Mutational analysis of a nanobody designed against histidine-rich glycoprotein

Target, a cystatin domain of human histidine-rich glycoprotein: NTKDSPVLIDFFEDTERYRKQANKALEKYKEENDDFASFRVDRIERVARVRGGEGTGYFVDFSVRNCPRHHFPRHPNVFGFCRADLFYDVEALDLESPKNLVINCEVFDPQEHENING

Starting binder, a 122-residue nanobody: QVQLQESGGGLVQPGGSLRLSCAASGYTYGRYIMNWVRQAPGEGREWVSGIFFNGGFKYYADSVKGRFTIARDNVKNTLYLLMDSLKSDDTAVYYCARYDIDLEARRVTIYWGQGTQVTVSS

Backbone model:
Amino acid sequence: NTKDSPVLIDFFEDTERYRKQANKALEKYKEENDDFASFRVDRIERVARVRGGEGTGYFVDFSVRNCPRHHFPRHPNVFGFCRADLFYDVEALDLESPKNLVINCEVFDPQEHENING
Amino acid sequence: QVQLQESGGGLVQPGGSLRLSCAASGYTYGRYIMNWVRQAPGEGREWVSGIFFNGGFKYYADSVKGRFTIARDNVKNTLYLLMDSLKSDDTAVYYCARYDIDLEARRVTIYWGQGTQVTVSS
Repeated sequence: NTKDSPVLIDFFEDTERYRKQANKALEKYKEENDDFASFRVDRIERVARVRGGEGTGYFVDFSVRNCPRHHFPRHPNVFGFCRADLFYDVEALDLESPKNLVINCEVFDPQEHENING
Repeated sequence: QVQLQESGGGLVQPGGSLRLSCAASGYTYGRYIMNWVRQAPGEGREWVSGIFFNGGFKYYADSVKGRFTIARDNVKNTLYLLMDSLKSDDTAVYYCARYDIDLEARRVTIYWGQGTQVTVSS
């Protein structure tokens, strides 16, 4: 067994505390993904924190949805799901300025949802 | 499902260099940390270095800091450990290990490779 791993992993139930981080991540995603321009953060589904010697990472899973009331009928209300990884160096004083932020999002596809259960 | 195969070990003189590789197969999505862990004869396992799957943080044990560099090639799905200024104390079997972090299950699963021998001797 590895005795001295320096990485501590915590899973959080109070996920809403990380809504600012989810919003920041989605705004970064929108900079290169115009298809998501009308999407907003919906729910913060899961959050984990990974603490290591050189800093702290937050893994934030959240849903997004567009706001169809301002769209023509050809743009239906859809959900998306985003996975954001935010990394803060050991010297960071707050969670506003991650050293690195990687986010990937996808639209919920009913066909893929049906295939999840095999 | 995740399989890890190390290579690149060998015999090297003190002060020398080696590059270890760990080829990974299986799914590449999700959140995980790739690690190098070593075990010298008659000793327990000692964590050496780790890197987040997306290249975020890299971190090192104090005993190797400044001498070893961890790196990842996402296209080839391969983890590297570049070892410089090798010492006799670095002699060990080096294992690649993948720590999968499942946020939904709130669980960490560890996958181990088979190991590659590094021997630092005159």

The site lay mainly on the target's strands, where I9, F11, V50, F59 and F87 formed a hydrophobic surface beside acidic D61 and D85. Binder CDR1 met the acidic pair through R31, CDR2 covered target F87 and its surroundings, and CDR3 lay over target F11 and F59.

Residues are numbered sequentially along each chain, without an antibody numbering scheme. Each round mutated the best design so far, called the reference. All structures and outcomes were computed, and experiments might show otherwise.

Round 1. Compared with the reference, the binder carrying V108W showed essentially no change in predicted affinity. In CDR3, valine had only grazed target I9, whereas tryptophan rested against S5 and I9. Binder N54 lost its hydrogen bond to target D85, so gains and losses may have cancelled. The mutation was not kept.

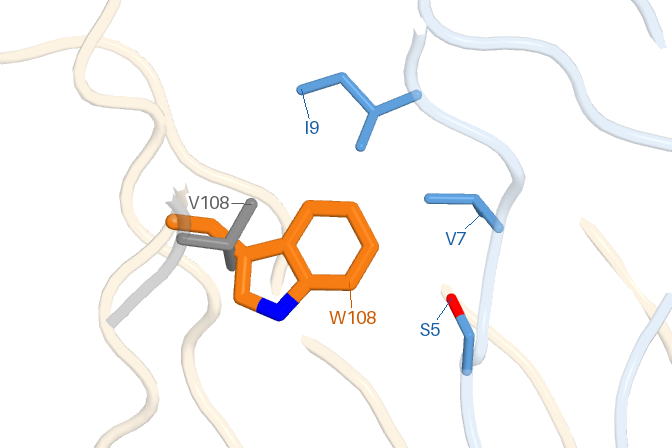
V108W near target S5, V7 and I9, with the old side chain gray, the new one orange and target residues blue. The close-ups each come from a single predicted structure, whose polar contacts are dashed; the text counts only contacts that most of the models share.

Round 2. The sequence containing F57L and R106G was predicted to bind more loosely. In CDR2, leucine retained target E54 and F87 but gave up G55, T56, Y88 and D89. In CDR3, glycine lost arginine's salt bridge to target E13, its hydrogen bond to the F12 backbone and most of its contact with F11. Either mutation could have been responsible, and both were dropped.

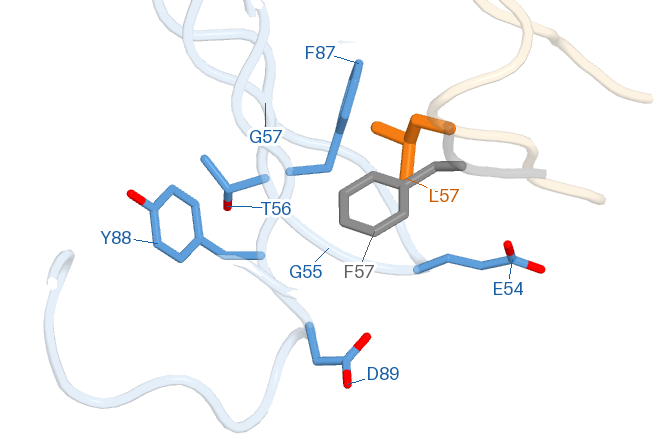
F57L near target E54, G55, T56, F87, Y88 and D89.

Round 3. Introduced together, R31M and R106E severely compromised the predicted affinity. The binder could not be placed reliably, leaving its new contacts unknown. Methionine removed the charge that had paired with target D61 and D85, and glutamate put a negative charge at a position that had faced target E13. Both plausibly spoiled the charge match, and neither was kept.

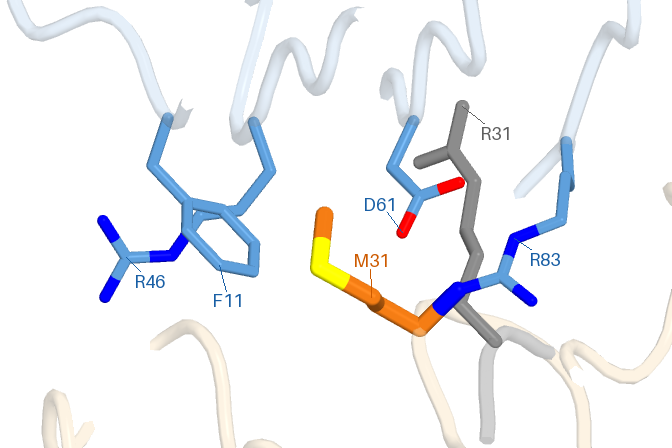
R31M, with the old binder laid onto the new pose, and target F11, R46, D61 and R83.

Round 4. The CDR2 pair F52I and F53Y was predicted to be affinity-enhancing. Isoleucine kept contact with target F87 but no longer reached V50 or F59. Binder F53 had only brushed target D85, whereas tyrosine lay against it and formed a hydrogen bond. A hydroxyl suits a neighbouring carboxylate and may explain the gain, although F53Y was not tested alone. This design became the reference.

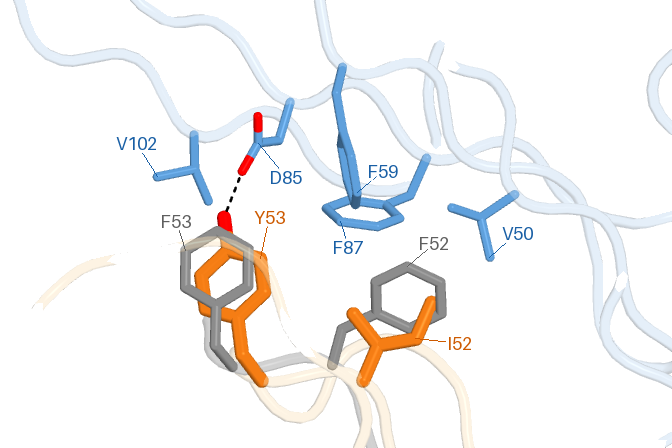
F52I and F53Y near target V50, F59, D85 and F87.

Round 5. Relative to the reference, the binder carrying F57L and R106K showed about the same computed affinity. Leucine held target G55, T56 and F87 while releasing E54 and Y88. Lysine preserved both the contact with target F11 and the salt bridge to E13, suggesting that another long, positive side chain could stand in for arginine. The reference was unchanged.

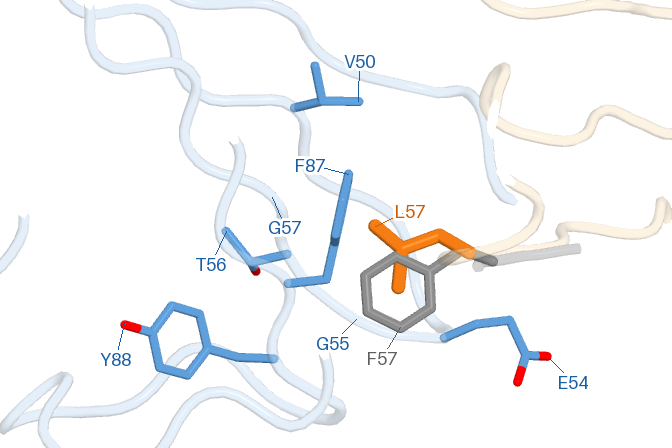
F57L near target E54, G55, T56, F87 and Y88.

Round 6. The sequence containing I101M bound more loosely in the prediction. Methionine kept this CDR3 position's contacts with target I9, F11 and F59 and added V50, so its own contacts did not explain the decline. Ordering a more flexible side chain may have carried a cost, as may the loss of packing between binder Y53 and target D85. I101 was retained.

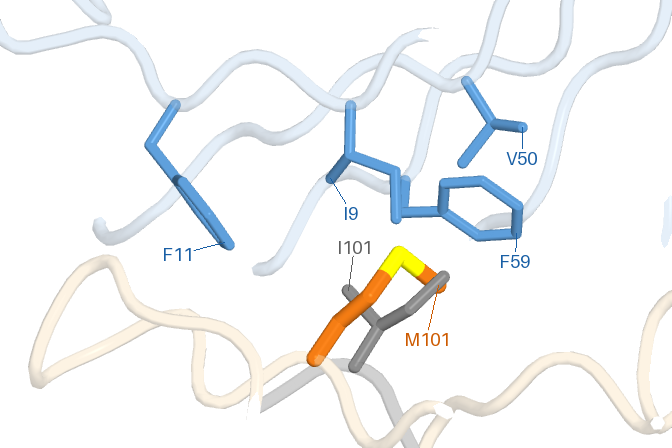
I101M among target I9, F11, V50 and F59.

Round 7. Placed in CDR3, R106P and I110T lowered the expected affinity. Proline still touched target F11 but could not form the salt bridge to E13. Neither residue at binder position 110 made lasting contact with the target. Lost charge or a constrained loop were plausible causes, though an indirect effect of I110T remained possible. Both were discarded.

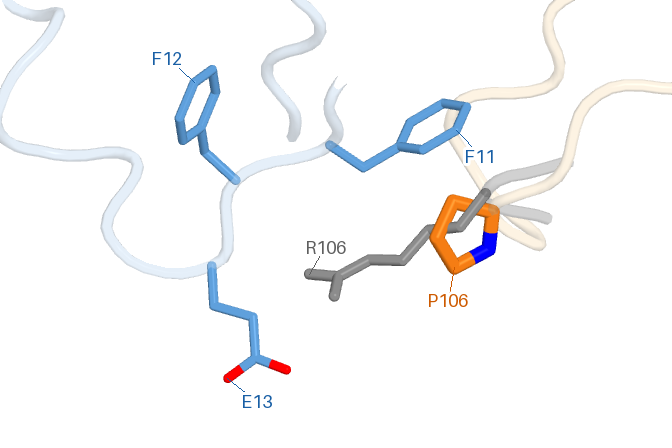
R106P beside target F11, F12 and E13.

Round 8. The combination of R31Y and L103Y was computed to be strongly affinity-reducing. No dependable model of the complex emerged. In the reference, R31 had formed salt bridges with target D61 and D85, while L103 in CDR3 had fitted against target R46, V47, A48 and F59. Lost charge, added bulk or both may have been responsible, and the reference stood.

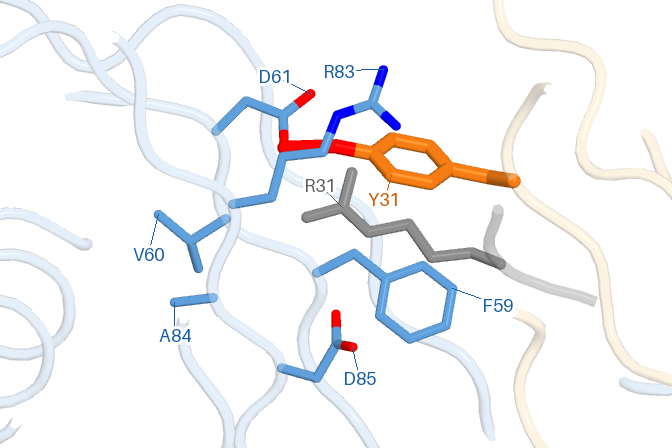
R31Y with target F59, D61, R83 and D85.

Round 9. Against the reference, the binder carrying I52F and D102W showed a loss of predicted affinity. Phenylalanine regained target V50 and F59, but binder F57 lost target T56 and Y88, hinting that the two CDR2 rings competed. In CDR3, tryptophan scarcely reached target F11, like the aspartate before it, and so added bulk with little contact. The two effects could not be separated, and neither mutation was kept.

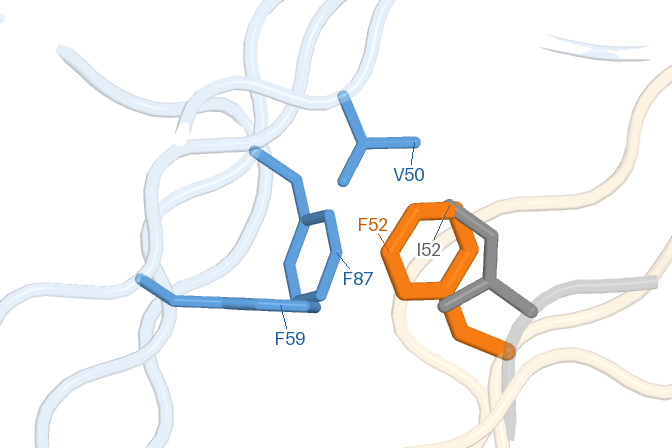
I52F near target V50, F59 and F87.

Round 10. The sequence containing I52H was modelled as binding less tightly. Histidine reached target V50 and F59 as well as F87, yet binder F57 again lost target T56 and Y88, and binder N54 lost target F87. A ring at position 52 thus appeared to unsettle the rest of CDR2 while F57 was present. The reference stayed as it was.

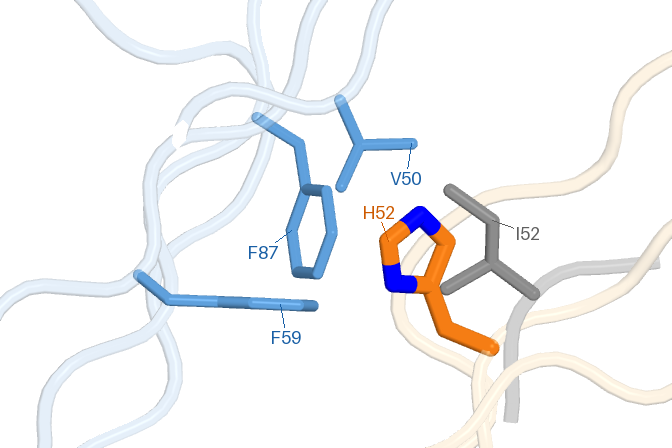
I52H near target V50, F59 and F87.

Round 11. Introduced alone, I101Y sharply reduced the computed affinity. Isoleucine had contacted target I9, F11 and F59, whereas tyrosine kept only I9. Its large, polar-tipped ring probably could not fit the hydrophobic space that a compact, branched side chain had filled. The mutation was rejected.

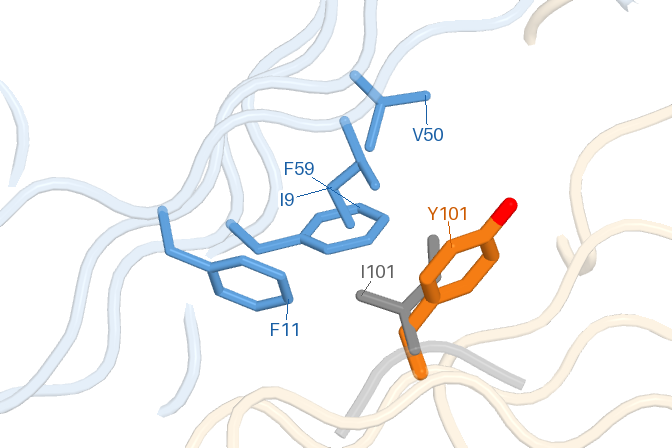
I101Y with target I9, F11, V50 and F59.

Round 12. Together, I52H and F57L were predicted to enhance affinity. Histidine added target V50 and F59, while leucine kept G55, T56 and F87 and released E54 and Y88. Target E54 gained a backbone hydrogen bond with binder Y60 and a salt bridge with binder K65, both in the framework. Since I52H alone had been unfavorable, F57L made the difference in this background, perhaps by leaving room for the histidine. This design became the reference.

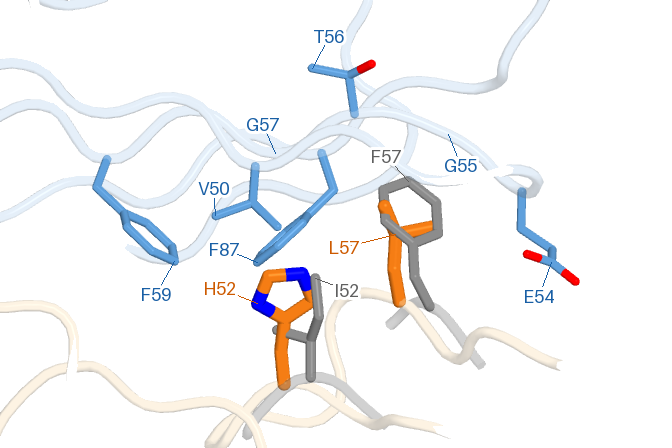
F57L and I52H near target V50, E54, G55, T56, F59 and F87.

Round 13. Compared with the reference, the binder carrying H52V and K58N showed little change in modelled affinity. Valine kept target F59 and F87 but lost V50, and binder position 58 only skimmed target E54 with either side chain. Alongside L57, position 52 therefore seemed not to require histidine. Neither CDR2 mutation was carried forward.

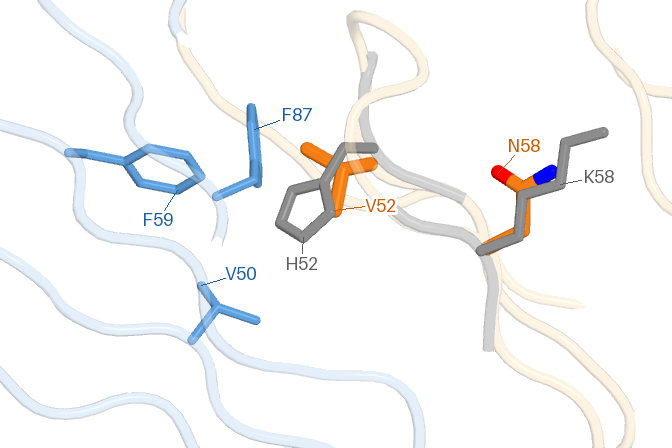
H52V and K58N with target V50, F59 and F87.

Round 14. The sequence containing G56A was predicted to bind more tightly. Glycine in CDR2 had made only glancing contact with target F87 and N100, and alanine settled against both. The added methyl group probably filled a small gap and may have steadied the loop. The gain came although binder H52 lost target F59 and binder N54 lost its hydrogen bond to target D85. This design became the reference.

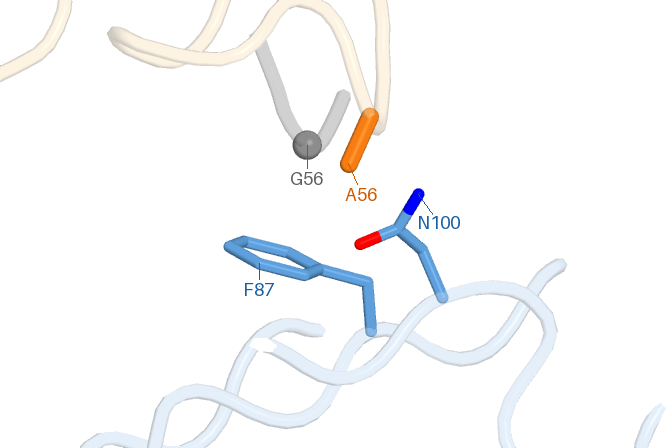
G56A beside target F87 and N100.

Round 15. Introduced into the binder, R31Y and Y59H greatly weakened the predicted affinity. Tyrosine lay against target F59, D61 and R83 and hydrogen-bonded to D61, but arginine's salt bridges and its hydrogen bond to the target A84 backbone were gone. Binder Y53 also lost its hold on target D85. Histidine in CDR2 preserved the contacts with target V7 and G52, making R31Y the likelier cause. Neither mutation was kept.

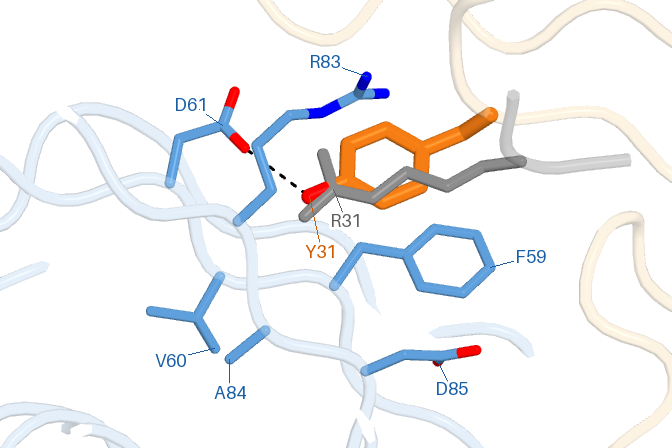
R31Y near target F59, D61, R83, A84 and D85.

The best design came from round 14. It differed from the start by F52H, F53Y, G56A and F57L, and was predicted to bind far better, with a confidently modelled interface.

Final binder: QVQLQESGGGLVQPGGSLRLSCAASGYTYGRYIMNWVRQAPGEGREWVSGIHYNGALKYYADSVKGRFTIARDNVKNTLYLLMDSLKSDDTAVYYCARYDIDLEARRVTIYWGQGTQVTVSS

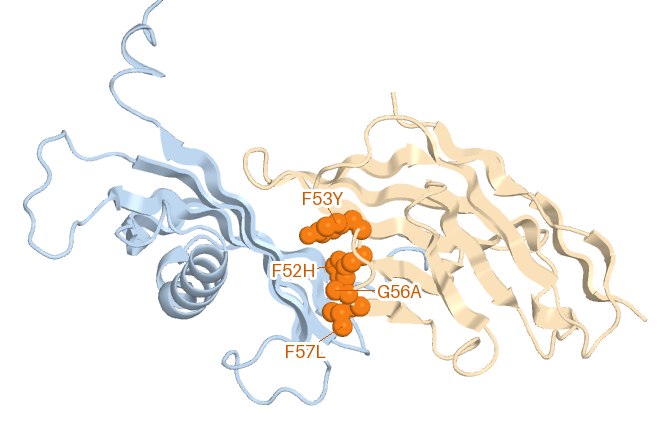
The final complex, with the target pale blue, the binder pale orange and side chains that differ from the start shown as orange spheres.

The predictions favored a binder that covered the target's hydrophobic strands with closely fitting side chains and complemented the acidic residues beside them. Target D61 and D85 were best served by arginine at binder position 31, with a tyrosine at 53 hydrogen-bonding to D85. Every design lacking R31 fared far worse, although each carried a second mutation.

In CDR3, the predictions favored isoleucine at 101 against target I9, F11 and F59, over methionine and especially tyrosine. Binder L103 covered target R46 to A48 and F59, but its contribution was never isolated. Binder position 106 appeared to suit arginine or lysine, even though the final model showed it contacting target F11 without the E13 salt bridge.

Around target F87, the favored CDR2 combined alanine at 56 and leucine at 57 with histidine at 52, where valine also seemed tolerated. The predictions argued against removing the positive charges at binder positions 31 and 106, placing a ring at 101, or pairing rings at 52 and 57. Extra contact alone, as with tryptophan at 108 or methionine at 101, did not ensure better predicted binding.